# Minibinder mutations at the surface of a bacterial DUF5615 protein

The binder covers a mixed surface on a bacterial DUF5615 domain-containing protein. The target's C-terminal strand offers backbone hydrogen-bonding groups and nonpolar side chains, while nearby helices and a loop add leucines, alanines and charged residues. The 79-residue minibinder meets this surface with two helices and the loop between them.

Target sequence: MKFLLDHDVPDDVVFTLDALGHSVTRLREALPIGSSDEAVLRYAGTQGLVLMTCNRDDFLEAAKTISHAGLIVLVRRRSRALERAALVGLLDNAGETGIRGNINFA

Starting binder: SAENQERLNYAFELIELEAKALEAGLPINPQNLVLAFKQLIRLMEKDPELKASYERKKAAVAGTMTGKVVDEMMKLAKQ

Co-folded model of the target and the binder:
Amino acid sequence: MKFLLDHDVPDDVVFTLDALGHSVTRLREALPIGSSDEAVLRYAGTQGLVLMTCNRDDFLEAAKTISHAGLIVLVRRRSRALERAALVGLLDNAGETGIRGNINFA
Amino acid sequence: SAENQERLNYAFELIELEAKALEAGLPINPQNLVLAFKQLIRLMEKDPELKASYERKKAAVAGTMTGKVVDEMMKLAKQ
């Protein structure tokens, strides 16, 4: 799948997604600094990118009015290993069908 | 155990997020939460402190959208 990673997503996640054969774009590589959550979500939707973020409130609010290609909200845990395991488990179990166009929490 | 308590906290954070999204009318894939709940049920069979913590959290959200999500996840996890 093709992912757009918000700036609050740890670099471990980038390495994990890349190792699984996914395409990763970092937000800072795609949009100007200071772009709104609405602009980010709209861009991801038009480019067919699944947006990944640690910010649980901002993108849920934007998703009320903006169509998207999929949104994964990452929940902070006691360790990066737990966060990685939850993400990998989500990708394995939901697959592209469960993630594309849907909101998932991990 | 501390690990089991962390898993319970994680599950309830997911429940609150799903409830918030459902109240907003957003399309949610609940599969990851269902899987987390299945694991939680198995752990509660072996960890009475975990079960007590679960019951306290469930009681605290009774009658809310969050509580409705807890009830639905328990139903789905037992299928």
């Amino acid at each position: 799948m093709k992912f757009l990673l918000d700036h609050d997503v740890p670099d471990d996640v980038v390495f994990t997604l890349d190792a699984l054969g996914h395409s990763v774009t970092r937000l800072r590589e795609a949009l100007p600094i200071g772009s709104s959550d609405e602009a980010v979500l709209r861009y991801a939707g038009t480019q067919g990118l699944v947006l990944m973020t640690c910010n649980r409130d901002d993108f849920l609010e934007a998703a009320k009015t903006i169509s998207h290609a999929g949104l994964i909200v990452l929940v902070r845990r006691r360790s990066r290993a737990l966060e990685r395991a939850a993400l990998v488990g989500l990708l394995d179990n939901a697959g592209e069908t469960g993630i594309r166009g849907n909101i998932n929490f991990a | 155990s501390a690990e089991n308590q962390e898993r319970l906290n994680y599950a309830f954070e997911l429940i609150e997020l799903e409830a918030k999204a459902l109240e907003a009318g957003l399309p949610i894939n609940p599969q990851n939460l269902v899987l987390a709940f299945k694991q939680l049920i198995r752990l509660m069979e072996k960890d009475p402190e975990l079960k007590a913590s679960y019951e306290r959290k469930k009681a605290a959200v009774a009658g809310t959208m969050t509580g409705k999500v807890v009830d639905e996840m328990m139903k789905l996890a037992k299928q």

All structures and outcomes here are computed predictions, with no experiment behind them. Each candidate is made from, and compared with, the best design so far, called the parent. Mutations are always in the binder.

## L14I/L26E

The L14I/L26E candidate ranks far lower than the starting design. In the parent, L14 on helix 1 rests against target F105, and loop residue L26 lies among target L60, A63 and I103. The candidate cannot be placed reliably, so its contacts are unknown. Burying a carboxylate in that nonpolar patch is probably costly, though L14I may contribute too.

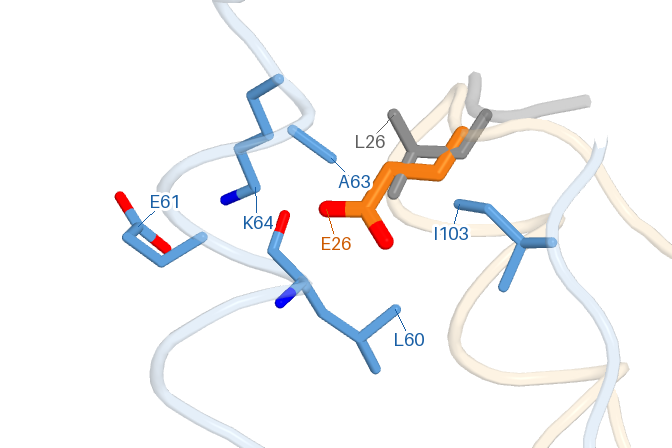
L26E is overlaid on the parent's pose, with the old side chain gray, the new one orange, and target L60, A63, K64 and I103 blue. Dashes in these pictures mark polar contacts in a single prediction; the description keeps to bonds found in a majority of the models.

## K20N/Q31L

K20N/Q31L gives a much poorer predicted binder. The parent's K20, on helix 1, forms a salt bridge with target D57, and its Q31, on helix 2, hydrogen-bonds to the backbone of target N93. Asparagine lacks the charge for the first interaction, and leucine's side chain cannot make the second. Without a dependable model of the complex, it is unclear whether either loss causes the drop.

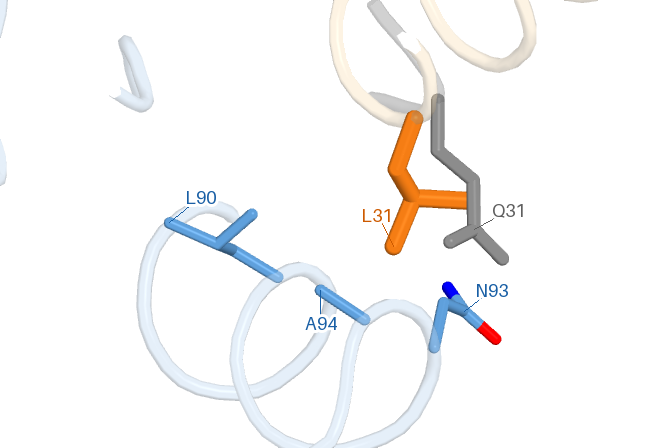
Q31L is superimposed on the parent's pose beside target L90, N93 and A94.

## Y10Q/L26I

With Y10Q/L26I, the design ranks far lower. Y10 on helix 1 lies against target V75, R77 and A106 in the parent, and no trustworthy arrangement emerges for the candidate. Glutamine gives up the broad aromatic face, while isoleucine changes the shape offered to target L60, A63 and I103. Either could spoil the fit.

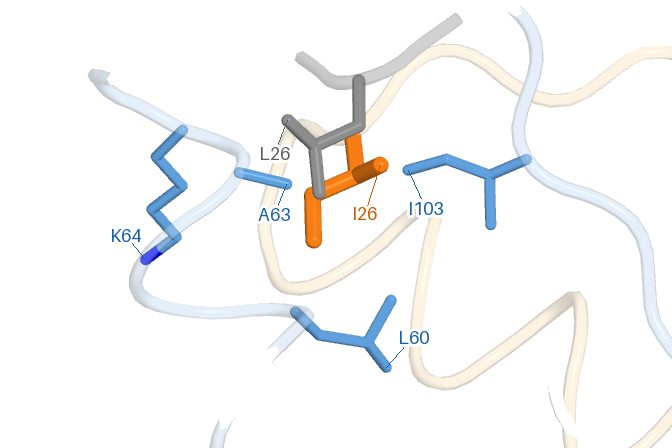
L26I appears with target L60, A63, K64 and I103.

## L17V

L17V alone makes a far poorer predicted binder. The parent's L17 reaches from helix 1 to target R56 and F105. Valine is shorter and branches next to the backbone, which may fit awkwardly here, but the candidate's placement is too uncertain for contacts to explain the result.

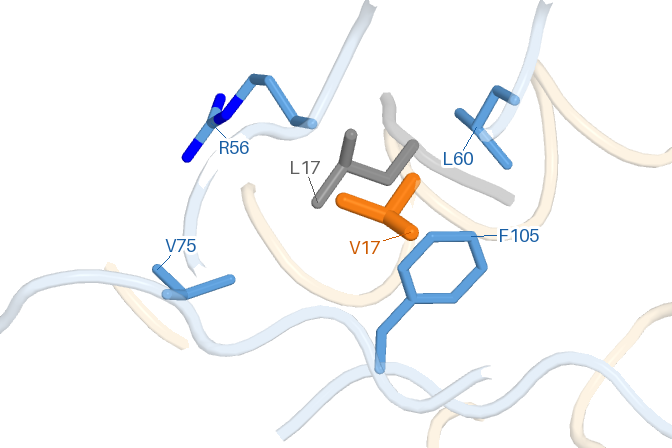
L17V is laid onto the parent's pose near target R56, L60, V75 and F105.

## Q31V

Q31V ranks higher and becomes the parent. Glutamine touches target N93 and hydrogen-bonds to its backbone, whereas valine only grazes target L90, N93 and A94. Nearby, binder N32 gains a hydrogen bond to the backbone of target A86, and binder N29 loses its packing against target N104. A compact side chain may let helix 2 settle more comfortably, since valine's own contacts seem too light to explain the gain.

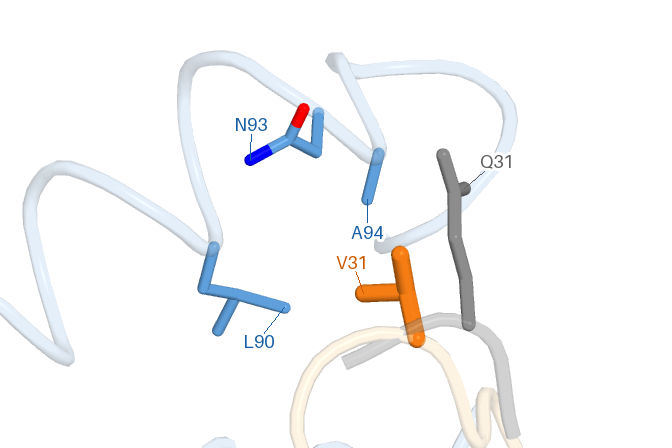
Q31V is shown beside target L90, N93 and A94.

## Y10D/N32I

Adding Y10D/N32I sends the design far lower in rank. In the parent, N32 on helix 2 touches target L90 and hydrogen-bonds to the backbones of target A86 and F105. Isoleucine puts branched, nonpolar bulk in that space, and aspartate cannot reproduce the tyrosine's packing against target V75, R77 and A106. Both are plausible causes, but the candidate has no reliable bound structure to examine.

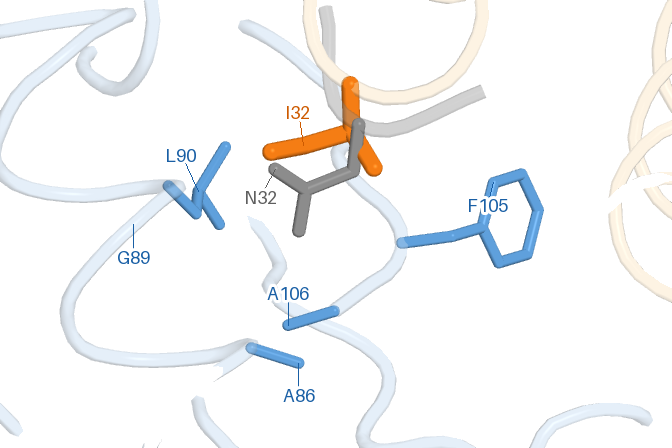
N32I is drawn with target A86, G89, L90 and F105.

## K20R

K20R leaves the ranking essentially unchanged, so the parent keeps lysine. Arginine forms the same salt bridge with target D57, and binder E13 adds some packing against target R56. The two long, positive side chains appear interchangeable here.

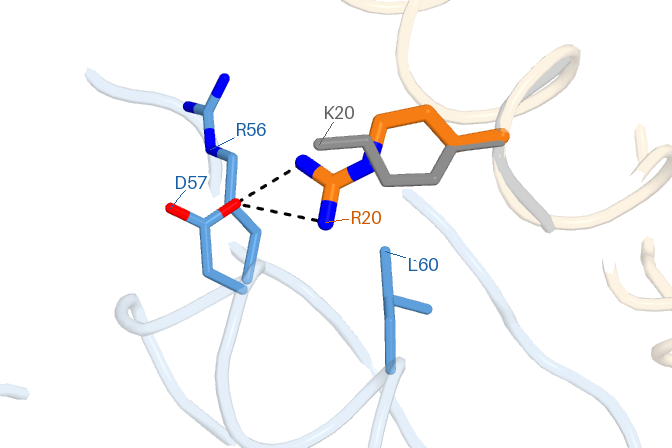
K20R appears next to target R56, D57 and L60.

## E13D/N29L

The E13D/N29L candidate is a poorer predicted binder than its parent. Shortening E13 on helix 1 removes its salt bridge with target R56 and most of its contact with target V75. In the loop, L29 keeps the backbone pairing with target I103 and leans on target G98 and N102, but loses asparagine's hydrogen bonds to target N104 and the G98 backbone. Binder N32 also loses its bond to target F105. The added packing apparently fails to repay the lost polar interactions, though the two mutations cannot be separated.

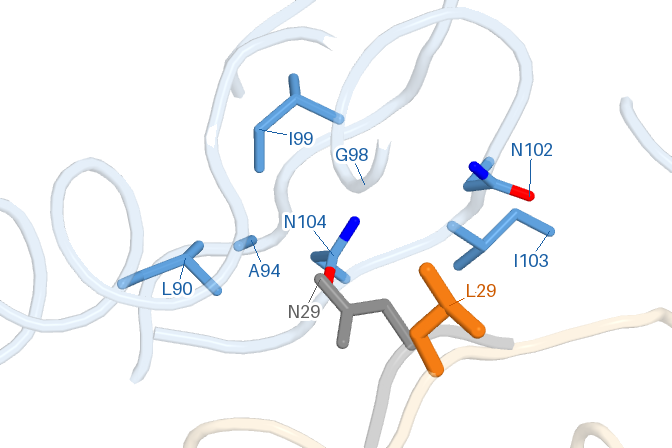
N29L is shown among target G98, N102, I103 and N104.

## A24L/N32G

A24L/N32G yields a better predicted binder, and both mutations carry forward alongside Q31V. At the end of helix 1, alanine touches only target K64, while leucine also reaches target L60. Glycine gives up both of N32's hydrogen bonds and just brushes target L90 and F105. Binder L26 gains contact with target K64, as does binder N29 with target G98. Fuller coverage of the nonpolar patch could explain the gain, as could less crowding under helix 2.

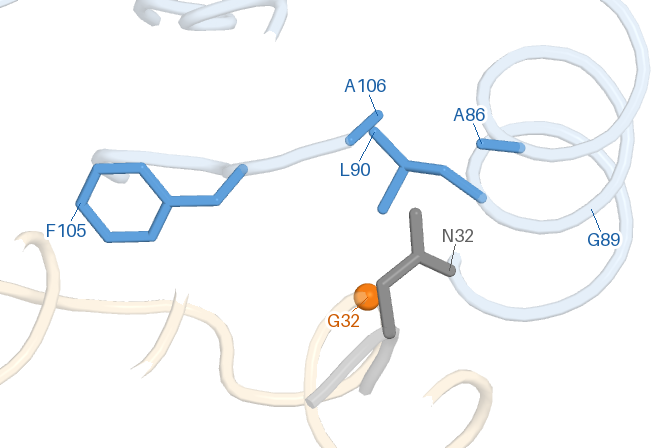
N32G is pictured with target A86, G89, L90 and F105.

## L14V/L26V

L14V/L26V ranks lower and is set aside. Position 14 switches its contact from target V75 to F105. V26 still touches target A63, K64 and I103 but no longer reaches L60, and binder V31 loses contact with target L90. The shorter reach at position 26 may matter, although L14V could share the blame.

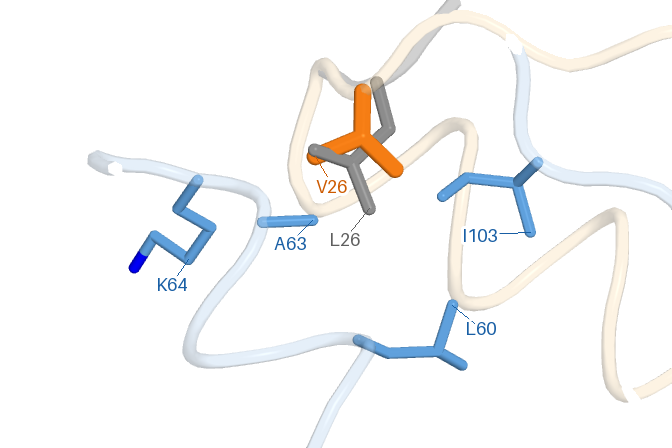
L26V is seen against target L60, A63, K64 and I103.

## N29R

On the Q31V/A24L/N32G parent, N29R is a poorer predicted binder. Arginine retains the backbone pairing with target I103 and contact with target N102, but drops the hydrogen bonds to target G98 and N104. The backbone bond between binder P27 and target I103 also disappears. Together, these losses suggest a looser hold on the target's strand in this parent.

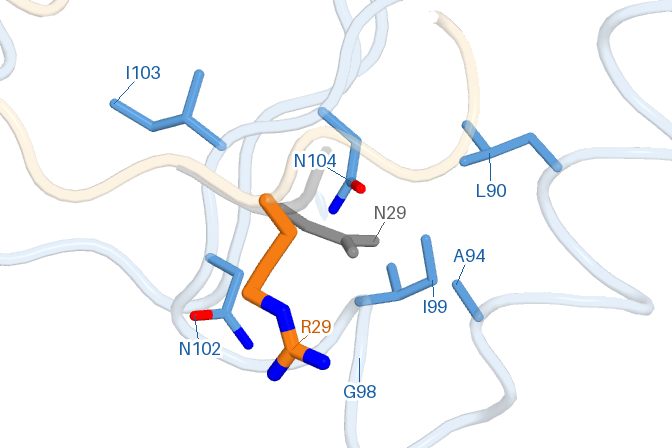
N29R is drawn near target G98, N102, I103 and N104.

## L17G/I28T

L17G/I28T ranks higher, and this candidate takes over as parent. Glycine leaves only faint contact where leucine meets target R56 and F105, and binder E13 loses its salt bridge with R56. In the loop, T28 sits against target I103 and F105, which the parent's isoleucine scarcely reaches. Binder L14 shifts from target V75 to F105 and A106, and binder K20 gains contact with target L60.

Glycine usually destabilizes a helix, but removing a side chain may let neighboring residues seat better. The gain could equally come from T28, as neither mutation is tried alone.

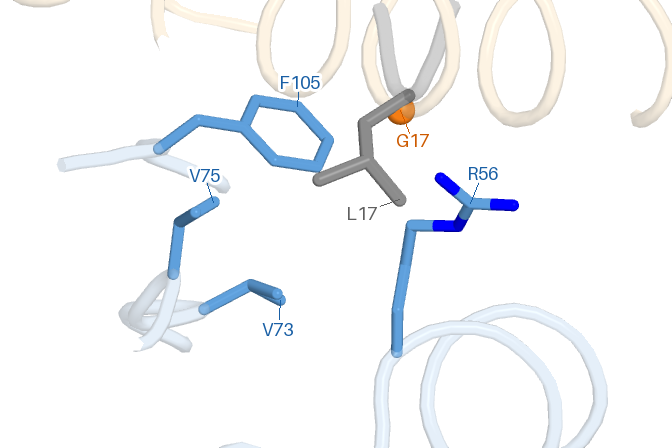
L17G is shown with target R56, V73, V75 and F105.

## N29R on the parent carrying L17G/I28T

This time N29R ranks about level with the parent, which keeps asparagine. The hydrogen bonds to target G98 and N104 are again lost, but arginine lies against both target N102 and N104, and the backbone pairing with target I103 holds. This parent already lacks the P27 backbone bond, so it may have less to lose. The cost of a mutation can depend on its surroundings.

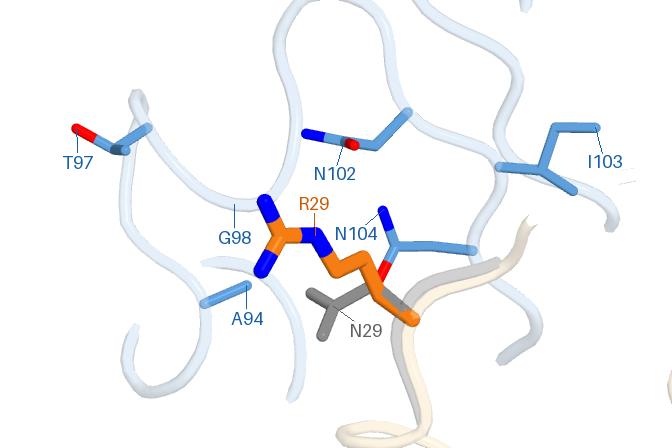
N29R appears alongside target T97, G98, N102 and N104.

## E6D/G17M

E6D/G17M produces a poorer predicted binder and is not kept. Near the start of helix 1, D6 retains the salt bridge with target R77 and adds one with target R78, but loses the hydrogen bond to the R78 backbone. Methionine fills the space beside target R56, V73, V75 and F105. Meanwhile, binder A21 loses contact with target L60, binder T28 with target I103, and binder N29 its hydrogen bond to target N104. Bulk at position 17 may disturb the neighboring fit, though an effect of E6D cannot be excluded.

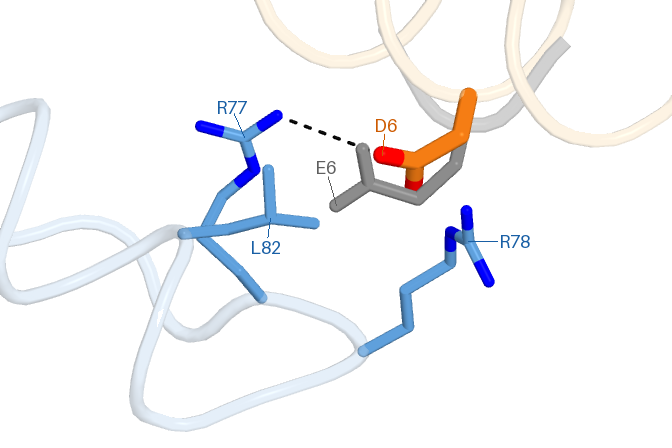
E6D is pictured beside target R77, R78 and L82.

## A2P/V31T

The ranking hardly moves with A2P/V31T, and the parent stays. A2 only skims target R78, and proline makes no persistent contact. Threonine, similar to valine in size and branching, meets the same target residues, L90, N93 and A94. Shape seems to count for more than strict hydrophobicity at position 31.

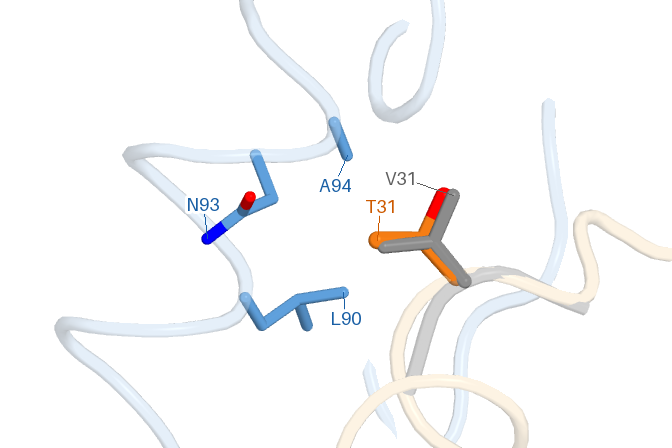
V31T is drawn against target L90, N93 and A94.

## E18Q/P27K

E18Q/P27K is neither a better nor a poorer predicted binder, and is not carried forward. On helix 1, Q18 turns a glancing contact with target F105 into a fuller one. In the loop, K27 touches target N102 and forms a backbone hydrogen bond with target I103, which proline barely contacts. Binder K20 regains its salt bridge with target D57, while binder T28 loses contact with target I103. The added contacts bring no evident benefit.

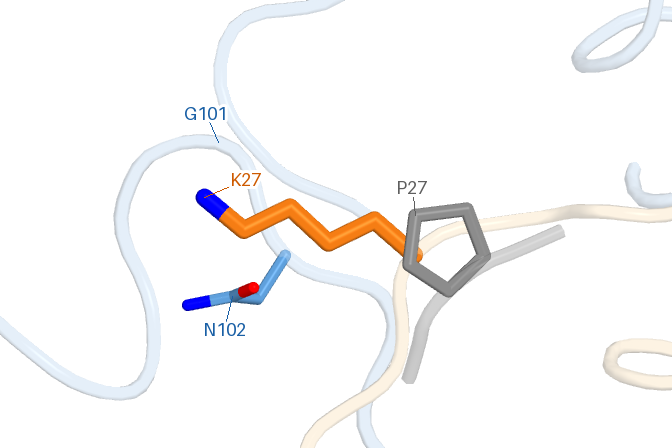
P27K is shown next to target G101 and N102.

## The resulting design

The best design overall carries L17G/A24L/I28T/Q31V/N32G. It ranks far higher than the start, and its interface is predicted with confidence.

Final binder: SAENQERLNYAFELIEGEAKALELGLPTNPVGLVLAFKQLIRLMEKDPELKASYERKKAAVAGTMTGKVVDEMMKLAKQ

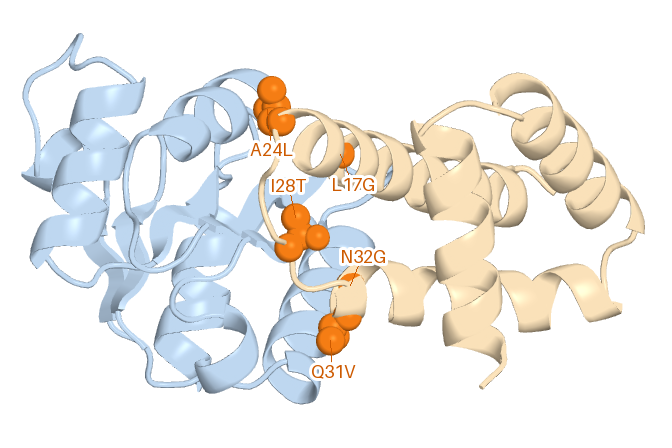
The whole final complex shows the target in pale blue and the binder in pale orange, with side chains that differ from the start as orange spheres.

## What this target wants from a binder

The predictions favor nonpolar coverage along helix 1 and the loop: aromatic Y10 over target V75, R77 and A106, L14 against target F105, and L24 and L26 around target L60 and K64. Every candidate that replaces Y10, L14 or L26 ranks lower, although each carries two mutations. At the edge, acidic E6 pairs with target R77.

Along the target's C-terminal strand, the favored loop has T28 against target I103 and F105, with N29 supplying backbone and side-chain hydrogen bonds. Helix 2 does best with compact residues: valine or threonine at 31 and, together with L24, glycine at 32. Glycine at 17 is favored in combination with T28, and position 20 accepts lysine or arginine.

The clearest thing to avoid is valine at 17. Paired mutations also argue, less directly, against charged or β-branched residues at 26, leucine at 29 or 31, isoleucine at 32 and methionine at 17. Across the series, the predictions appear to reward how well the helices and loop fit together more than added contact at any one residue.